# Editing a helical minibinder against a cytidylate kinase-like protein

The starting design was a helical minibinder of 81 residues, set against a cytidylate kinase-like family protein from Eubacteriales, possibly just one domain of it.

Target sequence: MEKHKIITISRQYGSGGRIVGKLLAERLGIPFYDNELITLAAEKTGLSKECFINAEETSTSNLLLSLTTLTPSIDSYGLPLNEKIFLVQSQVIKEVAEKGSCVIVGRSADYVLSDMDNCINVYLQADLKDRVERAVNLYGLTDKNVEASVVKTDKRRASYYTYFTGLKWGKSENYDLILNTSRMELENIVDVIEKYVSLR

Starting binder sequence: DKRVEEIIRILASLVKKLQGHPEILRAGEDGDDGLDMLVDLIQKMSKDEQKAILDSLKYLRNNKSEEEIMDVFRRALEANQ

Backbone model:
């Protein structure tokens, strides 16, 4: 990558957005940040990425560790917990973006970095049937009504985005590029984004 | 340590509440949704419960090593088995 560029990826649940983001970062040879990696970058206590050991048995431990890392020491501001966490995460996002080119998935990074002029904001969507299929077959959801679970997750993501930004999640005006991942292999979606980045 | 034992009790109660919300823990693309849902769950608790949880996490971060923190989480999880 020839210039300092930040690629942000917002995505519908089950669209494969994290997979696309990770592949893109690998092809460009730049750091990849998801929620856990943002948390690690925020770390002030000497905690290591080994504490974010993957797997089913540590899901609760990873959530507790993330909350522990992101919980501010200051409670005199009177802000609700969700707003305190957002401020900490937003500061980390700004810091990692200033240090060099990277790919950032989620956390309203398109809004957080809106003052920077070197950001490429991507929104990934997919047909509901395909998002349900990925949720069942790749992510292993066993919910009674997987479709309802997928839709509910997207509503939660939209509510989070609107709460912190005042903007409508997924609205075309918020993004430089919107792609539907149902129409082609994820590797080809990465090809399109990579080409856009090379021309921008 | 009396403070650590109290913290384990507080976190075990939180873990028990999480067991009533398996959607928070389910596999997916990343941890974005899980963390947001956990924060929402805590914000619905009483002010005393929220303070107890947050003070406990702050104490661990400020006073304990990585190994010690993970041991506390493991013990809180085991308290609900």
């Amino acid at each position: 990558m020839e210039k300092h560029k930040i690629i942000t990826i917002s995505r519908q649940y089950g669209s494969g957005g994290r997979i696309v983001g990770k592949l893109l970062a690998e092809r460009l040879g730049i750091p990849f940040y998801d929620n856990e990696l943002i948390t690690l970058a925020a770390e002030k206590t000497g905690l290591s990425k080994e504490c974010f050991i993957n797997a089913e048995e540590t899901s609760t431990s990873n959530l507790l560790l993330s909350l522990t890392t992101l919980t501010p020491s200051i409670d005199s501001y009177g802000l609700p917990l969700n707003e305190k966490i957002f401020l900490v995460q937003s500061q980390v996002i700004k810091e990692v973006a200033e240090k060099g080119s990277c790919v950032i998935v989620g956390r309203s990074a398109d809004y957080v970095l809106s003052d920077m002029d070197n950001c490429i904001n991507v929104y990934l969507q997919a047909d509901l049937k395909d998002r349900v299929e990925r949720a069942v077959n790749l992510y292993g959801l066993t919910d009674k009504n997987v479709e309802a679970s997928v839709v509910k997750t997207d509503k939660r993501r939209a509510s989070y985005y609107t709460y912190f930004t005042g903007l409508k999640w997924g609205k075309s005006e918020n993004y430089d590029l919107i792609l539907n991942t149902s129409r082609m292999e994820l590797e080809n979606i990465v090809d399109v984004i990579e080409k856009y980045v090379s021309l921008r | 340590d009396k403070r650590v034992e109290e913290i384990i009790r507080i976190l075990a109660s939180l873990v028990k509440k999480l067991q009533g919300h398996p959607e928070i823990l389910r596999a997916g693309e990343d941890g974005d949704d899980g963390l947001d849902m956990l924060v929402d769950l805590i914000q619905k608790m009483s002010k005393d419960e929220q303070k107890a949880i947050l003070d406990s996490l702050k104490y661990l971060r400020n006073n304990k090593s990585e190994e010690e923190i993970m041991d506390v989480f493991r013990r809180a999880l085991e308290a609900n088995q």

The structures and binding effects described here were all computed, and none was measured.

The binder met the target through helices 2 to 5 and an acidic loop. Its Glu29, Asp30 and Asp32 paired with target Arg11, while its Asp33 and Asp36 reached target Arg157 and Arg107, respectively. Binder Val39, Ile42 and Leu54 gathered around target Leu81, and binder Leu38, Leu57, Met70 and Phe73 lay along the leucine-rich target helix containing Leu63 to Thr68. Each candidate was made from the best design so far, the working design, and compared with it.

## 1. p.Val39Asp

The edit p.Val39Asp was predicted to be strongly unfavorable for binding. Binder Val39, in helix 3, had packed against target Leu81 and Asn82; with aspartate there, no reliable pose emerged. The likely cause was the cost of burying a carboxylate against a leucine. The starting design remained the working design.

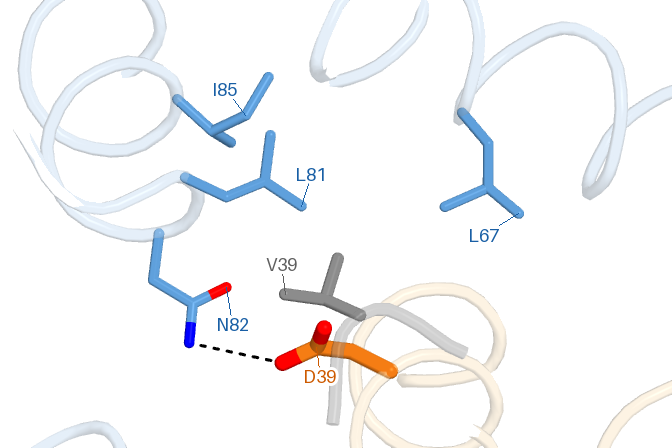
The p.Val39Asp edit near target Leu67, Leu81, Asn82 and Ile85, with the old side chain in gray, the new one in orange and target residues in blue. Each close-up shows one of several predicted models, with close polar atoms joined by dashes; the text follows the consensus of the predictions, so the two can differ.

## 2. p.Arg26Gln and p.Glu66Tyr

Together, p.Arg26Gln and p.Glu66Tyr were predicted to make the binder more potent at binding the target. In helix 2, binder Arg26 had packed on target Leu141 and hydrogen-bonded to Thr153, whereas glutamine only grazed target Asp143. In helix 5, binder Glu66 had touched target Leu47, Ser48 and Cys51, hydrogen-bonding to the serine; tyrosine lay against Cys51 and Leu65 instead. Binder Leu25 also gained packing on target Ser59, and binder Arg74 a salt bridge to target Glu57.

An aromatic ring plausibly suited the nonpolar patch better than a charge, but neither edit was tested alone. Both entered the working design.

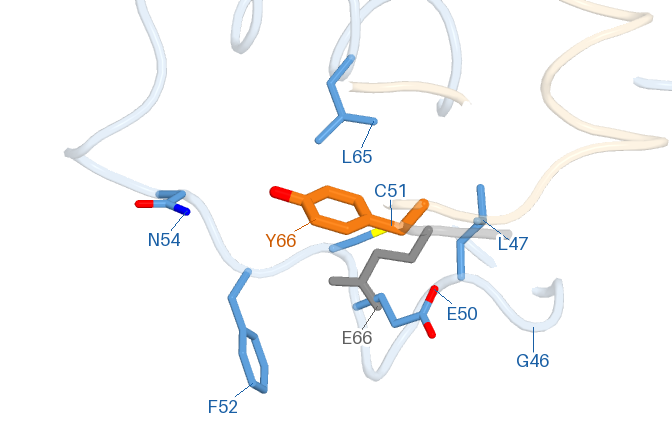
The p.Glu66Tyr edit among target Leu47, Cys51, Asn54 and Leu65.

## 3. p.Met70Gln

With p.Met70Gln applied, the hold on the target was expected to weaken. Binder Met70, in helix 5, had rested on target Glu57, Ser61 and Leu65, while glutamine hardly reached Glu57. The polar amide probably could not replace methionine's flexible, nonpolar packing, even though a salt bridge appeared between binder Asp40 and target Arg156. Methionine stayed.

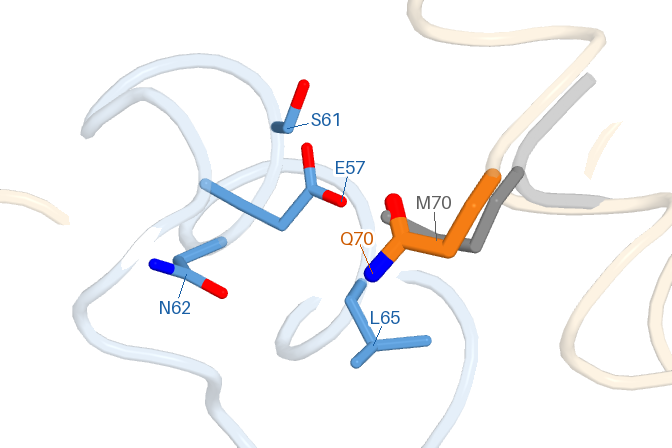
The p.Met70Gln edit beside target Glu57, Ser61, Asn62 and Leu65.

## 4. p.Ile42Phe and p.Tyr66Asp

In the model, p.Ile42Phe with p.Tyr66Asp left the binder far less sticky toward the target. Phenylalanine in helix 3 still touched target Leu81, as isoleucine had, but binder Leu54 lost its contact with that leucine. Aspartate gave up the tyrosine's packing on target Cys51 and Leu65, instead touching Leu47 and hydrogen-bonding to the backbone of Leu47 and Ser48. Crowding around Leu81, loss of the tyrosine ring, or both could have been responsible. Neither edit was kept.

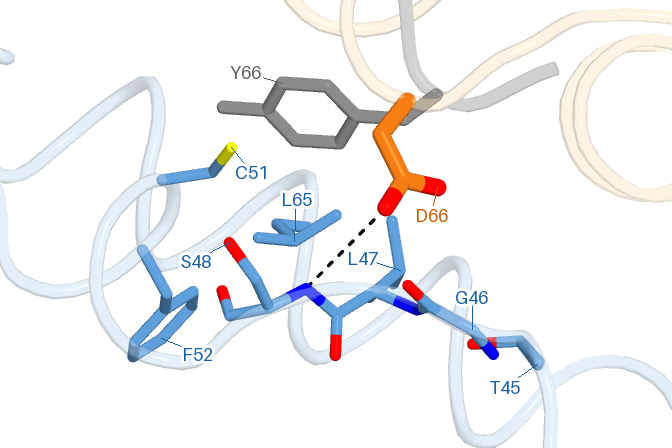
The p.Tyr66Asp edit near target Leu47, Ser48, Cys51 and Leu65.

## 5. p.Leu35Phe and p.Ile42Thr

Predicted binding after p.Leu35Phe and p.Ile42Thr was on par with that of the working design. Binder Leu35, in helix 3, had touched target Leu67; phenylalanine also reached target Asn35, Ser66, Leu70 and Ile85. Threonine, branched like isoleucine but smaller and more polar, kept the contact with target Leu81. Both edits may have been harmless, or a gain at one may have masked a loss at the other. The pair was set aside.

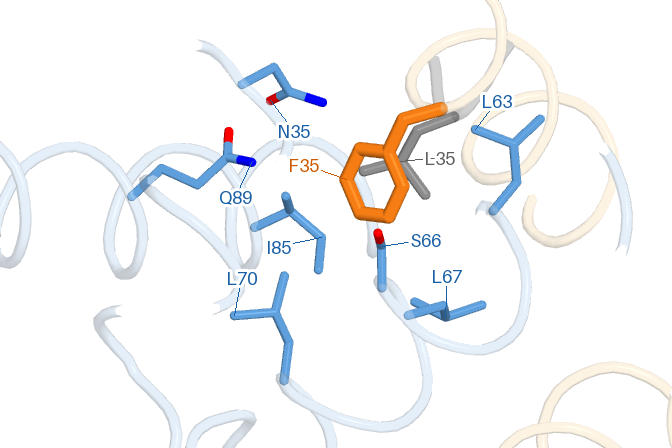
The p.Leu35Phe edit among target Asn35, Ser66, Leu67, Leu70 and Ile85.

## 6. p.Arg74Tyr

As for p.Arg74Tyr, the binder was predicted to bind about as well as before. The salt bridge from helix 5 to target Glu57 disappeared, and tyrosine only brushed target Ser61. That ion pair apparently contributed little, as is common where water competes for the charges. The working design kept arginine.

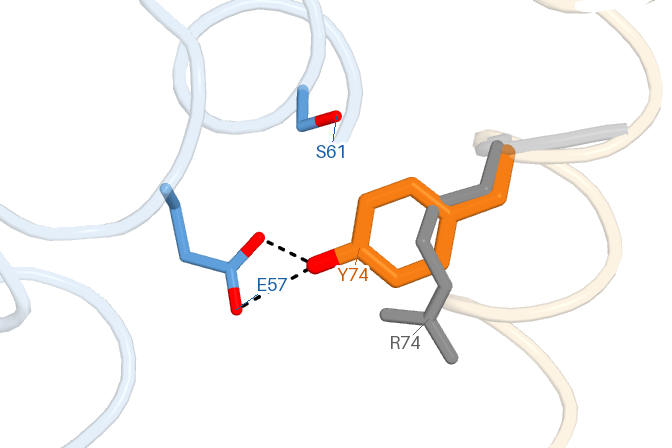
The p.Arg74Tyr edit beside target Glu57 and Ser61.

## 7. p.Leu25Tyr

The edit p.Leu25Tyr was computed to be neutral for binding. Tyrosine in helix 2 retained the leucine's packing on target Ser59 and Thr60, reached Leu63 and hydrogen-bonded to Thr60. Elsewhere, binder Asp30 traded a salt bridge with target Arg157 for hydrogen bonds to the backbone of target Gly16 and Arg18. These changes may simply have balanced out, and leucine was retained.

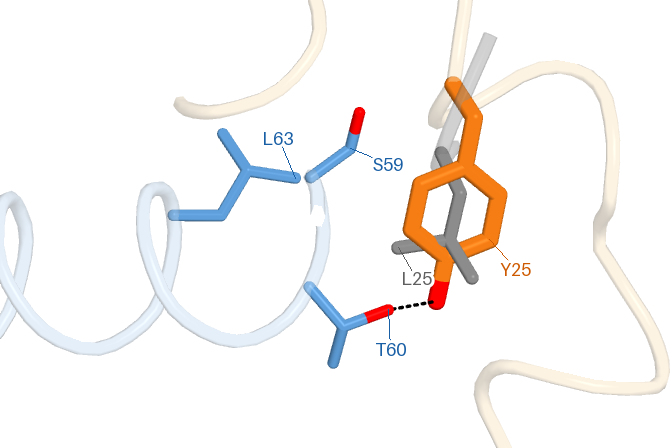
The p.Leu25Tyr edit against target Ser59, Thr60 and Leu63.

## 8. p.Leu54Ile

The prediction for p.Leu54Ile left the binder about equally potent at binding the target. Both isomers packed from helix 4 onto target Leu81, suggesting that the exact branching of this aliphatic side chain mattered little. The edit was not adopted.

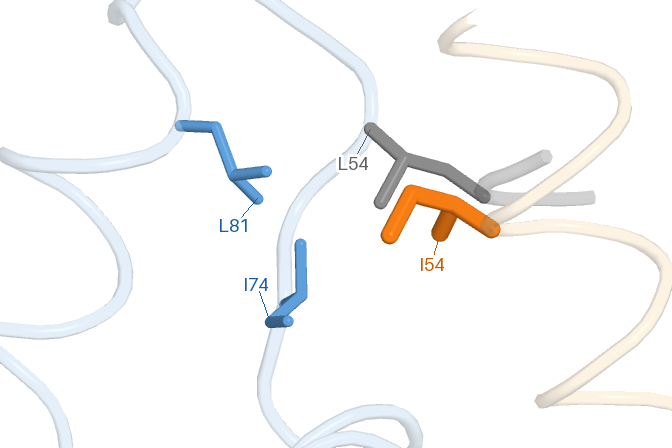
The p.Leu54Ile edit near target Ile74 and Leu81.

## 9. p.Ile42Lys

When p.Ile42Lys was applied, predicted binding weakened sharply. Binder Ile42 had packed on target Leu81, and the lysine variant could not be placed on the target with any confidence. As with aspartate at binder position 39, a charge probably sat poorly in this nonpolar cluster, where uncharged threonine had been tolerated alongside p.Leu35Phe. Isoleucine stayed.

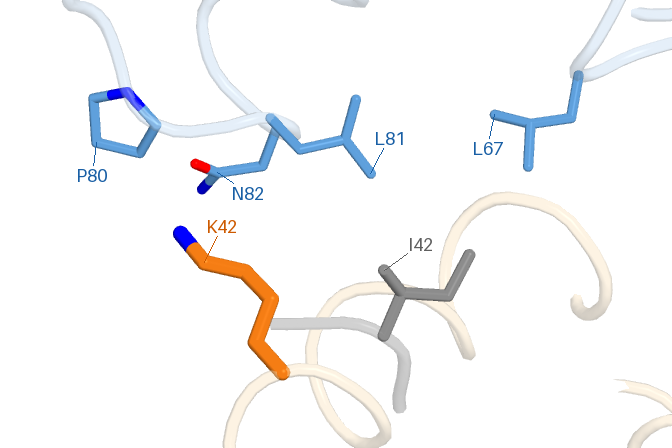
The p.Ile42Lys variant laid onto the earlier design's pose, near target Leu67, Pro80, Leu81 and Asn82.

## 10. p.Leu57Phe and p.Lys58Phe

Combining p.Leu57Phe and p.Lys58Phe made the modelled binder less sticky toward the target. In helix 4, binder Leu57 had packed on target Leu67 and Thr68, and phenylalanine added Leu64 and Thr71. At binder position 58, the new ring touched target Ser73, just as lysine had. Broader contact may have concealed a poorer fit, though the two edits could not be separated here. Both were dropped.

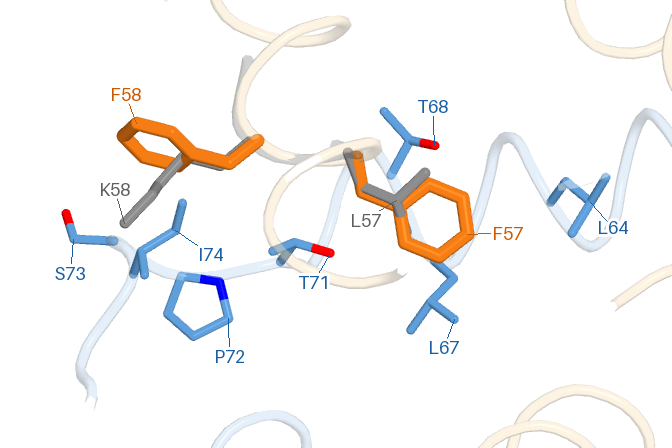
The p.Leu57Phe and p.Lys58Phe edits along target Leu64, Leu67, Thr68, Thr71 and Ser73.

## 11. p.Glu29Phe

Computed binding after p.Glu29Phe roughly matched that of the working design. By this stage, binder Glu29 in the acidic loop no longer showed its original salt bridge to target Arg11 and simply packed on target Tyr139. Phenylalanine did the same, so the charge seemed dispensable here. Glutamate was left in place.

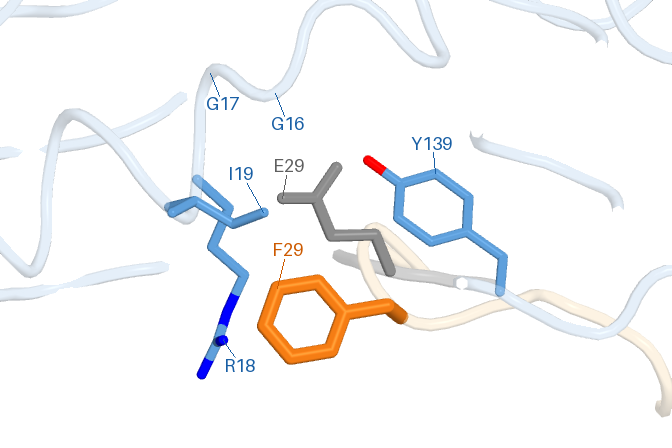
The p.Glu29Phe edit near target Gly16, Arg18, Ile19 and Tyr139.

## 12. p.Leu57Trp

With p.Leu57Trp, the binder ended up with worse predicted binding. Tryptophan touched target Leu67 and Thr68, as leucine had, but binder Leu38 lost its packing on target Leu63, while binder Asp40 gained a salt bridge to target Arg156. The bulky indole may have disturbed the seating of neighboring helix 3. Since both candidates with an aromatic at binder position 57 fell behind, the site appeared to have limited room. Leucine stayed.

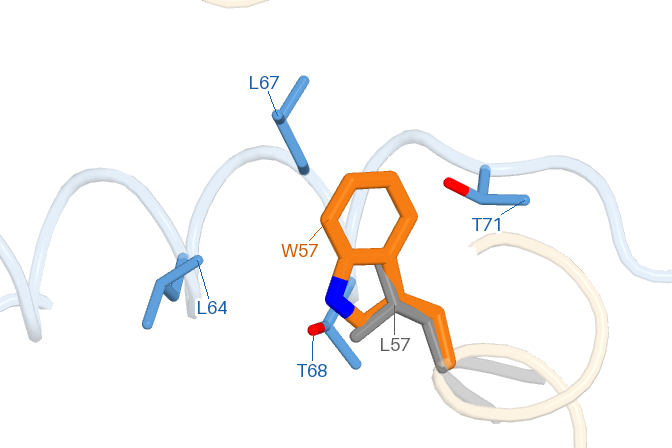
The p.Leu57Trp edit against target Leu64, Leu67, Thr68 and Thr71.

## 13. p.Glu67Arg

The charge reversal p.Glu67Arg was predicted to be neutral for binding. Neither side chain at this helix 5 position made a lasting contact with the target, which probably explained the indifference. The working design was unchanged.

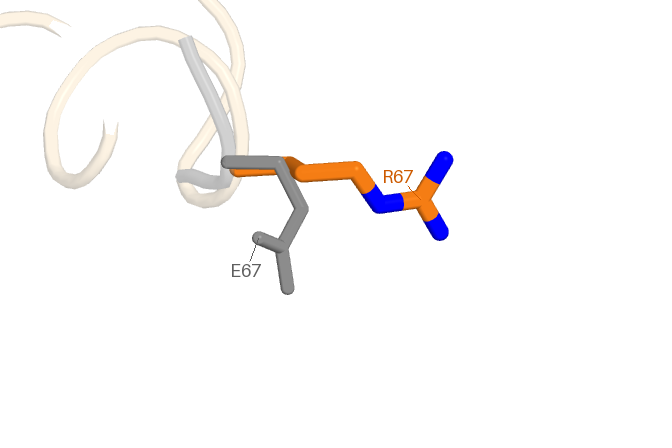
The p.Glu67Arg edit, with no target residue close enough to be drawn.

## 14. p.Lys58Tyr

The edit p.Lys58Tyr was expected to leave the binder about as potent as the working design. Tyrosine kept the lysine's contact with target Ser73 and added Pro72. Tolerance of a ring here suggested, without proving it, that position 57 had been the trouble in candidate 10. Lysine was retained.

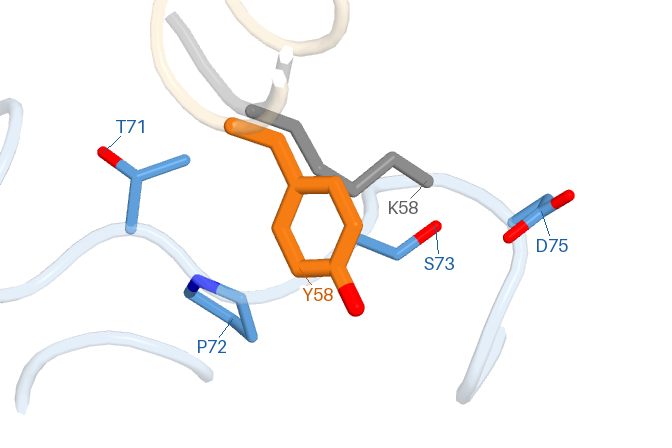
The p.Lys58Tyr edit near target Thr71, Pro72, Ser73 and Asp75.

## 15. p.Arg61Ile

When p.Arg61Ile was applied, the hold on the target was predicted to strengthen. Binder Arg61, in helix 4, had packed on target Thr68 and hydrogen-bonded to the backbone of Thr71. Isoleucine gave up that bond but nestled among target Thr45, Leu47, Thr68 and Pro72. Binder Leu57 also gained contact with target Thr71, and binder Val39 with target Ile85.

Threonine methyls, a leucine and a proline ring make a largely nonpolar pocket, which a compact hydrophobic side chain probably filled better than a long charged one. This edit joined the working design.

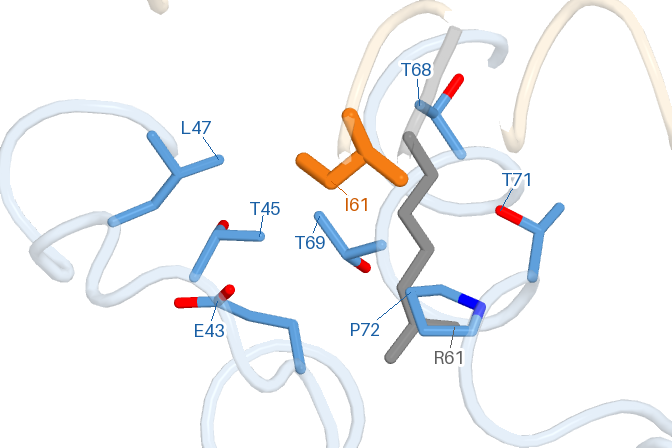
The p.Arg61Ile edit among target Thr45, Leu47, Thr68, Thr71 and Pro72.

## 16. p.Phe73Tyr

In the model, p.Phe73Tyr made the binder no more or less sticky toward the target. The helix 5 ring still packed on target Ser61, Leu64 and Leu65, and tyrosine added hydrogen bonds to Thr68 and the Leu64 backbone. Elsewhere, binder Asp32 lost a backbone hydrogen bond to target Asn35, and binder Asp33 its packing on target Arg157. The new bonds may only have repaid those losses and the cost of stripping water from the hydroxyl. Phenylalanine stayed.

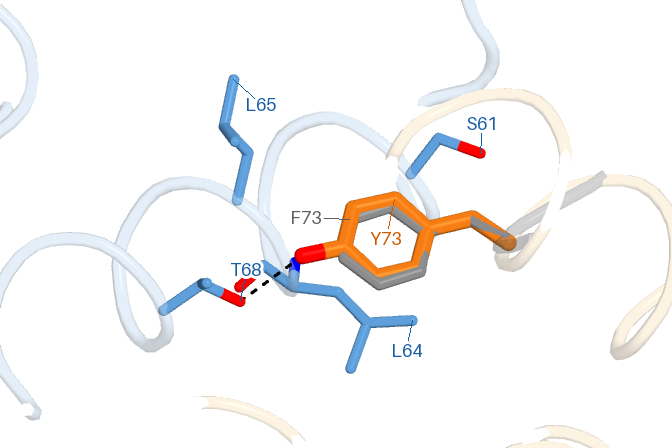
The p.Phe73Tyr edit against target Ser61, Leu64, Leu65 and Thr68.

## The final design and what the target wants

The best design overall was candidate 15, carrying p.Arg26Gln, p.Arg61Ile and p.Glu66Tyr. It was predicted to bind better than the starting design, with a confidently modelled interface.

Final binder sequence: DKRVEEIIRILASLVKKLQGHPEILQAGEDGDDGLDMLVDLIQKMSKDEQKAILDSLKYLINNKSYEEIMDVFRRALEANQ

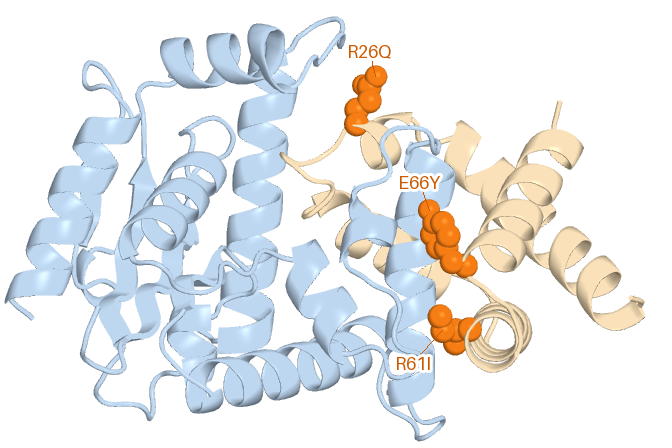
The whole final complex, with the target in pale blue, the binder in pale orange and the side chains that differ from the start as orange spheres.

The predictions favored well-fitted nonpolar packing. Around target Leu81, that meant binder Val39, Ile42 and either leucine or isoleucine at position 54. Along the target's leucine-rich helix, it meant Leu57, Met70 and an aromatic at binder position 73. Isoleucine at binder position 61 suited the pocket by target Leu47 and Pro72, and tyrosine at 66 was favored near target Cys51 and Leu65, though only as part of a paired edit. Binder Asp32, Asp33, Asp36 and Asp40 complemented target arginines in the final model, but none was edited, so their worth remained untested.

The predictions argued against charge at binder positions 39 and 42, a polar amide at 70 and bulky rings at 57. Positions 25, 29, 58, 67 and 74 tolerated the single edits tried without benefit, and extra contacts or hydrogen bonds alone were no guarantee of better predicted binding.